The target is a hydrolase from Actinomycetes.

Target sequence: MKGAPPKMLLAAIPDAWWSTPYVGARFPGSRSVKAHPGLAEGANCQFFAYEVLRLHGIDMPAWRSSELWHDTGRTTRVSAPEPLDLVLFNAGEDAWGAHVGVVVDEGRVLHLSAEMGRPAVWSMAEFAARDRYRTLIGFKRASRG

Starting binder, a minibinder: NIEENQEDFQLYVLVLDMLDDMVKAYKKGDIKGFLKAYKNLRKEAKKNPKVRKEFLKEMVERLR

This is the structural model for those sequences.
């Protein structure tokens, strides 16, 4: 499951998901997400990323960015990214409030941001060009639960 | 400035939801529900001083 070919990862994304609006209040564990699961009512960056992983059989706990980064029980920090790894970016080195995306391949990330308002695939250079994402905090690999 | 950091915002939303639960439980006379919501709220609000500060402001407004 981990390390799926990049073509399969993106091809598996339902067409409707590419129209998911950014909704900051729809983060993992929020009342809104609990009441209305799935992406029909929008998502923040992490909820979208976790739904992509769920599509591939990986169920993430309802962690915020800092909780994801500091977890040592169900995820591992990795230095060589593979498809379906999670990547964290922030303006500085603190994981608190970090943006979360899904690694497609070594140089590309599937993510949903407030800036874009809809999901997109960005290169690492596109992240590096924005102050918000200037710091690549690292990669997290989920274990199968 | 809760809204500047997405995780500050997220924690504040969670705390406001817990406060709403407290108020609803109080109005129904649901003592167990009130205490549960209060306990959860205290636990979460301690995680970030900015969130705790904004929560106290909101609580004062609702108790006016």
């Amino acid at each position: 499951m981990k390390g799926a070919p990049p073509k399969m990862l993106l091809a598996a994304i339902p067409d409707a998901w590419w129209s998911t609006p950014y909704v900051g209040a729809r983060f993992p564990g929020s009342r809104s997400v609990k009441a209305h699961p799935g992406l029909a009512e929008g998502a923040n960056c992490q909820f979208f990323a976790y739904e992509v992983l769920r599509l591939h059989g990986i169920d993430m706990p309802a962690w915020r960015s800092s909780e994801l980064w500091h977890d040592t029980g169900r995820t591992t920090r990795v230095s060589a990214p593979e498809p379906l790894d999670l990547v964290l970016f922030n303006a500085g080195e603190d994981a608190w409030g970090a943006h979360v995306g899904v690694v497609v391949d070594e140089g590309r990330v599937l993510h949903l941001s407030a800036e874009m308002g809809r999901p997109a695939v960005w290169s690492m250079a596109e992240f590096a060009a924005r102050d918000r994402y200037r710091t690549l905090i690292g990669f997290k690999r989920a274990s199968r639960g | 400035n809760i809204e500047e950091n997405q995780e500050d915002f997220q924690l504040y939303v969670l705390v406001l939801d817990m406060l709403d639960d407290m108020v609803k439980a109080y109005k129904k006379g649901d003592i167990k529900g009130f205490l549960k919501a209060y306990k959860n709220l205290r636990k979460e609000a301690k995680k970030n001083p900015k969130v705790r500060k904004e929560f106290l402001k909101e609580m004062v407004e609702r108790l006016r």

The structures and binding effects described here are plausible, but all of them were computed and none was measured.

## Mutant 1: D20P

The first mutant replaced Asp20, in the binder's first helix, with proline. Modeling suggested that, upon D20P, the binder lost affinity for the target. Neither Asp20 nor Pro20 held a steady contact with the target, so the change showed next door: the binder's Asp21 lost its salt bridge with the target's Arg31. Proline fits poorly within a helix, and a local disturbance of the backbone probably cost Asp21 its position. The starting design remained the best design so far.

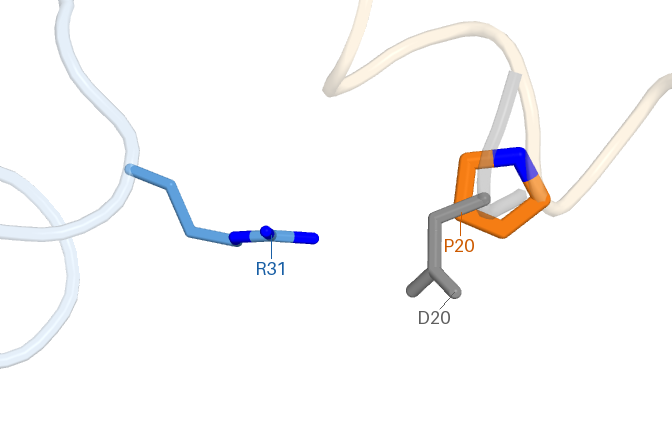
Close-up of D20P, with the old side chain in gray, the new one in orange and the target's Arg31 in blue. Dashes in these pictures mark polar contacts in a single prediction; only those that persist from model to model count as bonds in the text.

## Mutant 2: L41Y

This edit exchanged Leu41, in the second helix, for tyrosine. From what the model says, L41Y likely enhanced binding. Yet neither side chain steadily touched the target. The new contacts appeared elsewhere on the binder: Asn5 and Asp8 came to rest against the target's Trp96, and Phe9 against its Gly24. Tyr41 may have acted indirectly, through a small adjustment of the binder, but the contacts do not show how. L41Y was carried forward as the best design so far.

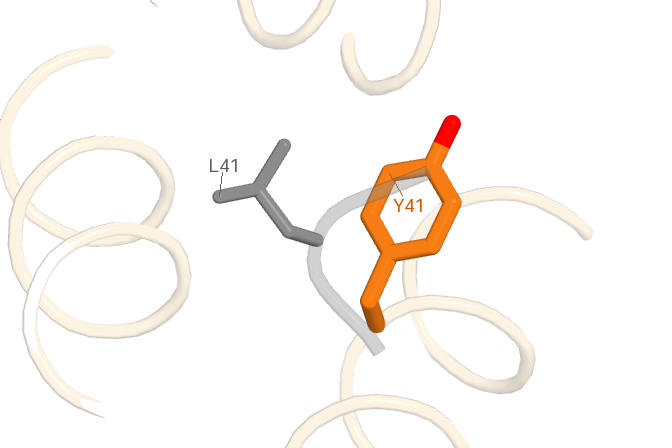
Close-up of L41Y, where no target residue lies close enough to be drawn.

## Mutant 3: D17F

Here Asp17, in the first helix, became phenylalanine. D17F left the binder a much weaker binder, by prediction. Asp17 had lain against the target's Arg31, a positively charged residue. With Phe17 the model could not settle on a reliable placement of the binder, so no new contacts can be described. The likely reason is charge: phenylalanine is bulky and neutral, and offers Arg31 nothing to replace the negative carboxylate. The L41Y design stayed the best design so far.

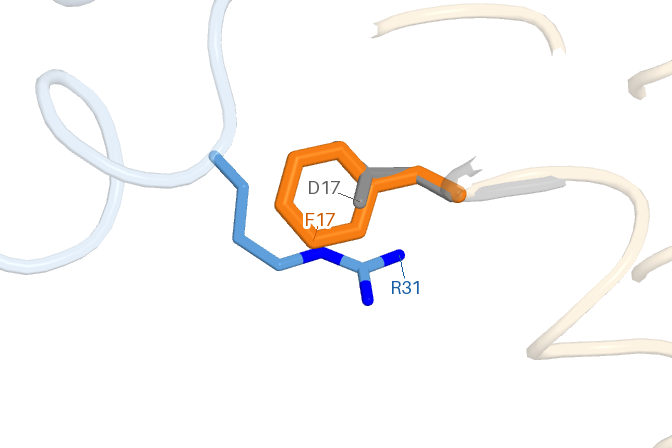
Close-up of D17F, with the mutant laid onto the earlier design's pose and the target's Arg31 drawn.

## Mutant 4: E7Q

Glu7, in the first helix, was changed to glutamine, which has nearly the same shape but no charge. If the binder underwent E7Q, its complex with the target was predicted to form more readily. Glu7 had formed a salt bridge with the target's Arg64, hydrogen bonds to Ser66 and to the backbone of Ser66 and Gly97, and contacts with Arg64, Ser66 and Trp96. Gln7 gave up the salt bridge, kept the hydrogen bonds and added one to the target's Glu67. A neutral side chain probably sits more comfortably beside that negative residue. Nearby, the binder's Asn48 also gained a hydrogen bond to Glu67, and its Lys47 one to the backbone of Ala62, while a few contacts made by Asp8, Phe9 and Leu14 disappeared. E7Q joined L41Y in the best design so far.

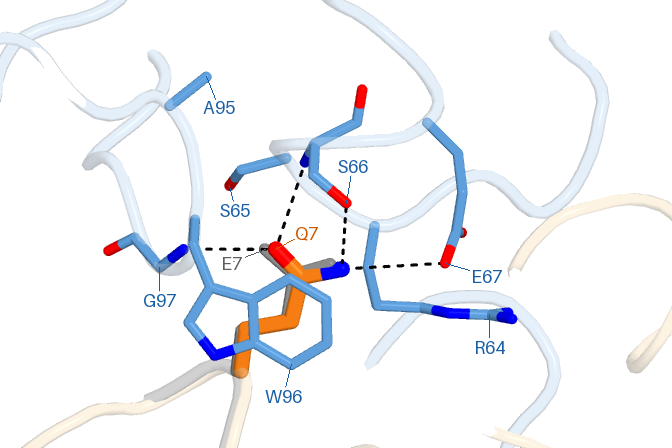
Close-up of E7Q, with the target's Arg64, Ser65, Ser66, Glu67, Ala95, Trp96 and Gly97 drawn.

## Mutant 5: F9I

Phe9, in the first helix, was replaced by isoleucine. Where F9I was made, the binder's modelled affinity slipped badly. Phe9 had rested against the target's Ala25; Ile9 met Gly24 instead, and the whole pose shifted. In the move, Asn5 lost its hydrogen bond to the backbone of Trp96, and Gln6 lost both its hydrogen bond to the backbone of Gly97 and its contact with that residue. New contacts from Ile2 and Gln6 to Ala114, and from Gln6 to Tyr22, did not make up for this in the prediction. Isoleucine is greasy too, but it lacks the broad aromatic ring, which may be what held this end of the helix in place. The best design so far kept Phe9.

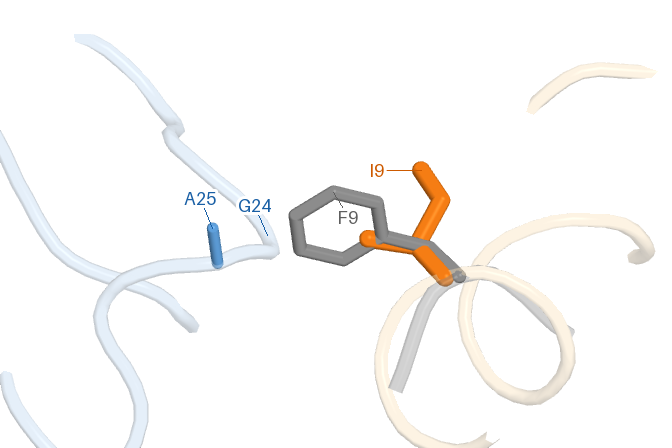
Close-up of F9I, with the old binder laid onto the new pose and the target's Gly24 and Ala25 drawn.

## Mutant 6: N48D

Asn48 sits in the loop between the second and third helices, and this edit made it aspartate. Modeling suggested that, upon N48D, the binder lost affinity for the target. Asn48 had hydrogen-bonded to the target's Glu67 and lain against both Glu67 and Trp96. Asp48 kept only Trp96. The binder's Lys47 also lost its hydrogen bond to the backbone of Ala62, although Phe9 regained Gly24. Losing the hold on Glu67 is the likeliest cause. The best design so far was unchanged.

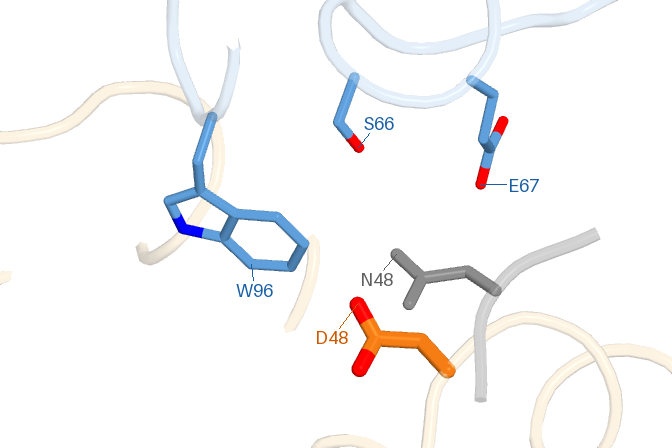
Close-up of N48D, with the target's Ser66, Glu67 and Trp96 drawn.

## Mutant 7: D17Y

Asp17 was edited again, this time to tyrosine. From what the model says, D17Y likely diminished binding severely. In the best design so far, Asp17 formed a salt bridge with the target's Arg31, lay against it, and hydrogen-bonded to it through its own backbone. With Tyr17 no trustworthy pose emerged. Tyrosine has a polar hydroxyl that phenylalanine lacks, yet it fared no better in kind, which fits the idea that Arg31 calls for a negative charge here. Asp17 was retained.

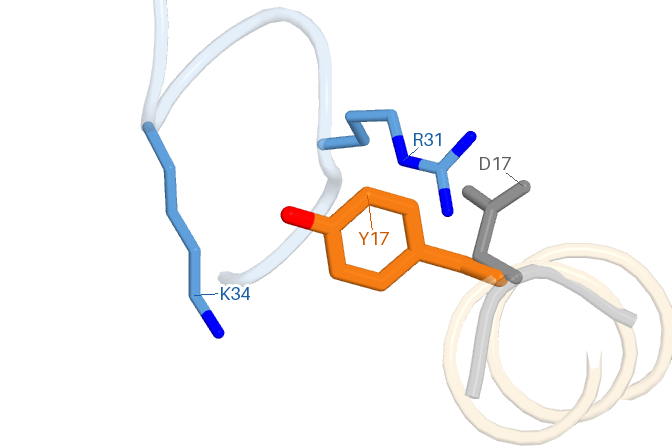
Close-up of D17Y, with the mutant laid onto the earlier design's pose and the target's Arg31 and Lys34 drawn.

## Mutant 8: Q6R

Gln6, near the start of the first helix, became arginine. Q6R left the binder a far weaker binder, according to the model. The side chain of Gln6 had hydrogen-bonded to the backbone of the target's Gly97 and Ala98 while resting on Gly97. Arg6 can also donate hydrogen bonds, but the model found no dependable pose for it. Arginine is longer and charged, and probably did not fit a place that suited the shorter, neutral glutamine. The best design so far stood.

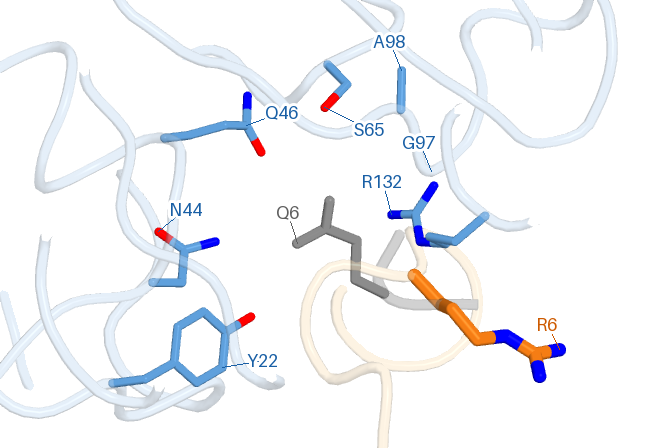
Close-up of Q6R, with the target's Tyr22, Asn44, Gln46, Ser65, Gly97, Ala98 and Arg132 drawn.

## Mutant 9: L14F

Leu14, in the first helix, was enlarged to phenylalanine. If the binder underwent L14F, its complex with the target was predicted to form much less readily. Leu14 had lain against the target's Phe27, whereas Phe14 held no steady contact at all. Farther off, the binder's Glu44 lost its salt bridge with Arg64, and Lys47 its hydrogen bond to the backbone of Ala62. The larger ring was probably too big for the space that leucine had filled. Leu14 stayed in the best design so far.

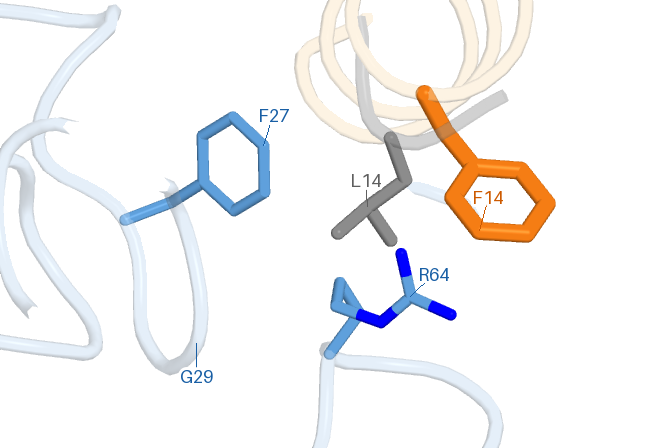
Close-up of L14F, with the target's Phe27, Gly29 and Arg64 drawn.

## Mutant 10: N40D

Asn40, in the second helix, was changed to aspartate. Where N40D was made, the binder's affinity was predicted to slip. Asn40 had hydrogen-bonded to the target's Lys34, but Asp40 made no steady contact. That is surprising, since a negative side chain might be expected to attract a lysine, and the contacts do not explain it. Asn48 also let go of Glu67, and Lys47 of the Ala62 backbone, while Asn5 and Gln6 gained hydrogen bonds to Trp96 and Tyr22. The best design so far kept Asn40.

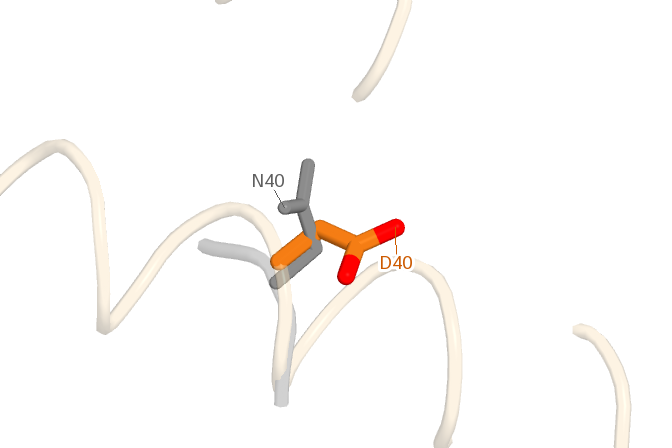
Close-up of N40D, with the old binder laid onto the new pose and no target residue close enough to be drawn.

## Mutant 11: K47M

Lys47, at the end of the second helix, was replaced by methionine. Modeling suggested that, upon K47M, the binder gained affinity for the target. Lys47 had hydrogen-bonded to the backbone of Ala62 and lain against Glu67, but it also sat close to Arg64, which carries the same positive charge. Met47 gave up those contacts and rested against the target's Trp63. Trading a repelled charge for a greasy contact with an aromatic ring probably accounts for the change. K47M joined L41Y and E7Q in the best design so far.

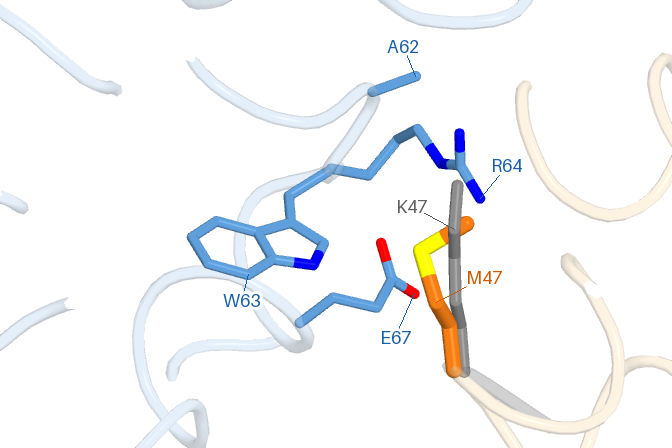
Close-up of K47M, with the target's Ala62, Trp63, Arg64 and Glu67 drawn.

## Mutant 12: V13D

Val13, in the first helix, became aspartate. From what the model says, V13D likely diminished binding greatly. Val13 had rested against the target's Phe27, a nonpolar contact. With Asp13 the model reached no reliable pose. A charged side chain is probably poorly served beside a greasy aromatic ring. Val13 stayed.

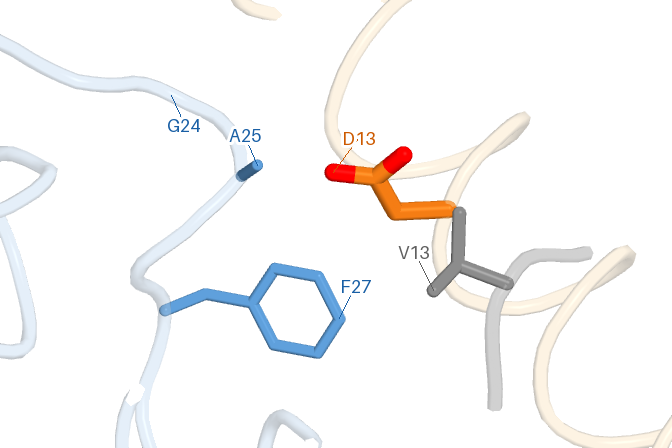
Close-up of V13D, with the target's Gly24, Ala25 and Phe27 drawn.

## Mutant 13: Q7E

This edit returned residue 7 to the glutamate of the starting design, now with Met47 nearby. Q7E left the binder about as good a binder, by prediction. Glu7 kept the contacts with the target's Arg64, Ser66 and Trp96 and the hydrogen bonds to Ser66 and to the backbone of Ser66 and Gly97. It lost the one to Glu67, and now set a like charge close to that residue. The shared hydrogen bonds probably matter most, with the charge at this position having a smaller effect that depends on its surroundings. Gln7 remained in the best design so far.

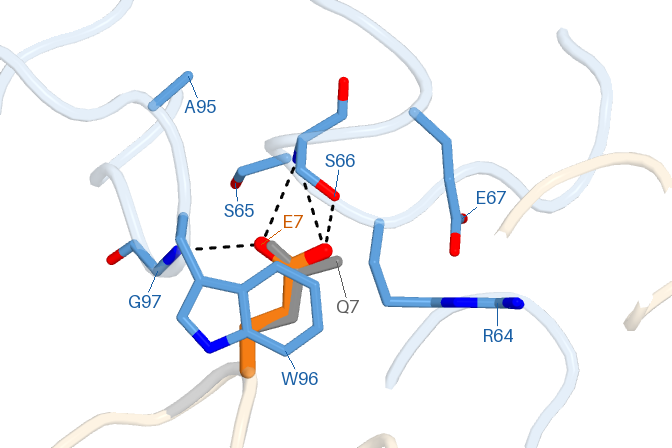
Close-up of Q7E, with the target's Arg64, Ser65, Ser66, Glu67, Ala95, Trp96 and Gly97 drawn.

## Mutant 14: L11W

Leu11, in the first helix, was replaced by the much larger tryptophan. If the binder underwent L11W, its complex with the target was predicted to form far less readily. Leu11 had lain snugly against the target's Trp96; Trp11 only grazed Trp96 and Arg64. Elsewhere, Met47 moved from Trp63 to Glu67, Asn40 lost Lys34, and Asn48 lost its hydrogen bond to Glu67. The added bulk probably disturbed the fit around it. Leu11 was kept.

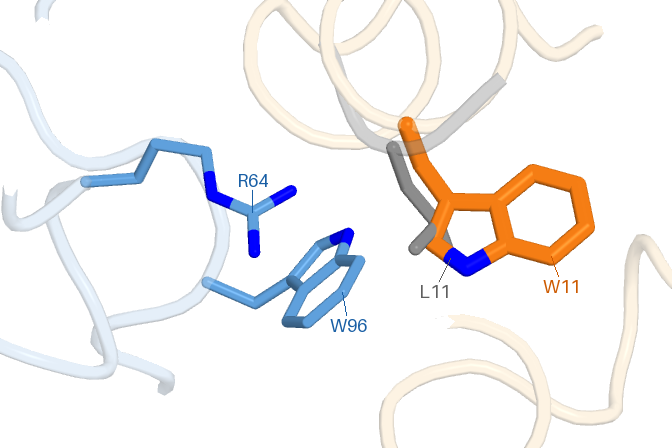
Close-up of L11W, with the target's Arg64 and Trp96 drawn.

## Mutant 15: N5H

Asn5, in the loop just before the first helix, became histidine. Where N5H was made, the binder's computed affinity slipped sharply. The side chain of Asn5 had hydrogen-bonded to the backbone of the target's Trp96. His5 gave no pose that could be trusted. Histidine can hydrogen-bond too, but its ring is larger and may not have fitted. The best design so far held.

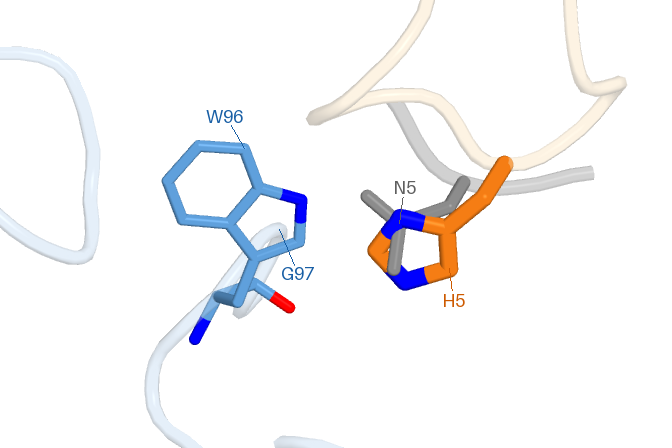
Close-up of N5H, with the mutant laid onto the earlier design's pose and the target's Trp96 and Gly97 drawn.

## Mutant 16: N48K

Asn48 was edited again, now to lysine. Modeling suggested that, upon N48K, the binder lost affinity for the target. Lys48 stayed against Trp96 but, like Asp48 before it, lost the contacts with Glu67. Since both a negative and a positive replacement fared worse, charge repulsion alone cannot be the reason; losing asparagine's hydrogen bond fits both. Gln7, Asp17 and Asn40 also dropped hydrogen bonds to Glu67, Arg31 and Lys34. Asn48 stayed.

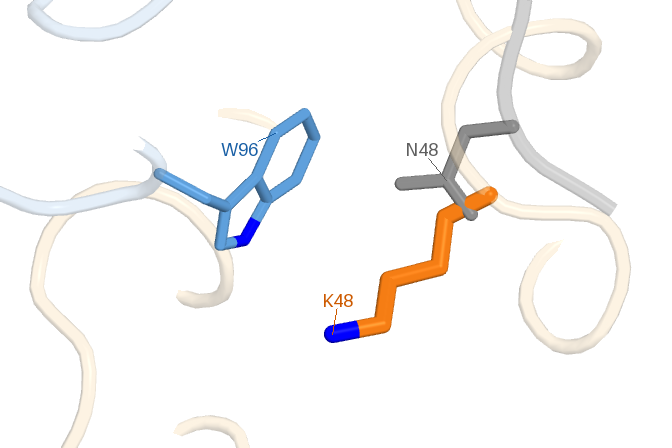
Close-up of N48K, with the old binder laid onto the new pose and the target's Trp96 drawn.

## Mutant 17: K50W

Lys50, in the third helix, was changed to tryptophan. From what the model says, K50W likely diminished binding strongly. Both Lys50 and Trp50 rested against the target's Trp96, and no other contact changed, so the contacts do not explain the result. The best design so far kept Lys50.

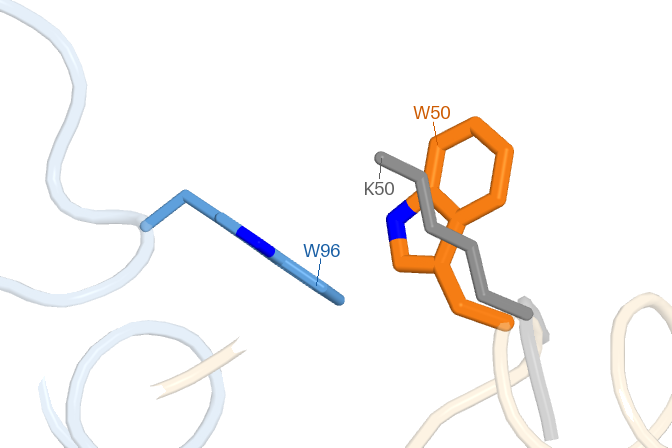
Close-up of K50W, with the target's Trp96 drawn.

## The final design

The best design overall carried L41Y, E7Q and K47M, and was predicted to bind far better than the starting design.

Final sequence: NIEENQQDFQLYVLVLDMLDDMVKAYKKGDIKGFLKAYKNYRKEAKMNPKVRKEFLKEMVERLR

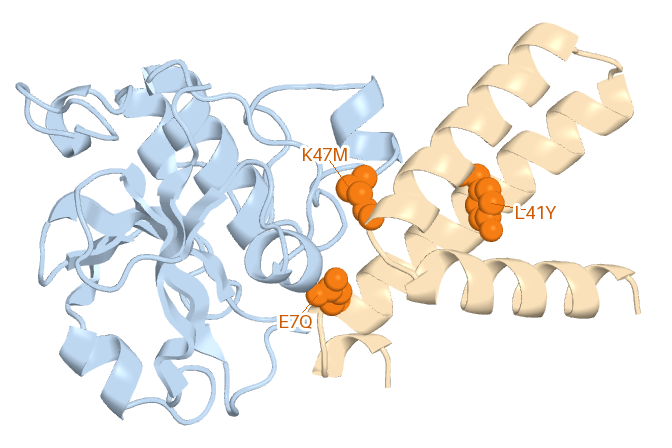
The whole final complex, with the target in pale blue, the binder in pale orange and the side chains that differ from the start as orange spheres.

## What this target wants from a binder

The predictions favor a first helix that does most of the work. At its start, Asn5 and Gln6 should keep their neutral, hydrogen-bonding side chains, which reach the backbone of the target's Trp96, Gly97 and Ala98; histidine at 5 and arginine at 6 fared much worse. Position 7 wants a side chain that can hydrogen-bond to Ser66 and Gly97. Glutamine was favored over glutamate at first, but the two were about equal once Met47 was present.

Along the same helix, Phe9, Leu11, Val13 and Leu14 form a greasy strip facing Ala25, Trp96 and Phe27. The predictions favor holding their sizes closely: larger rings at 11 and 14, a smaller side chain at 9 and a charge at 13 were all strongly disfavored. Position 17 should stay aspartate to pair with Arg31, as both aromatic replacements did badly. Proline at 20 is best avoided.

In the second helix and the loop after it, asparagine is favored at 40, near Lys34, and at 48, near Glu67, where neither charge served as well. A greasy side chain such as methionine suits position 47, beside Trp63 and away from a clash of charges with Arg64. Tyrosine at 41 and lysine at 50 are also favored, though the contacts do not say why.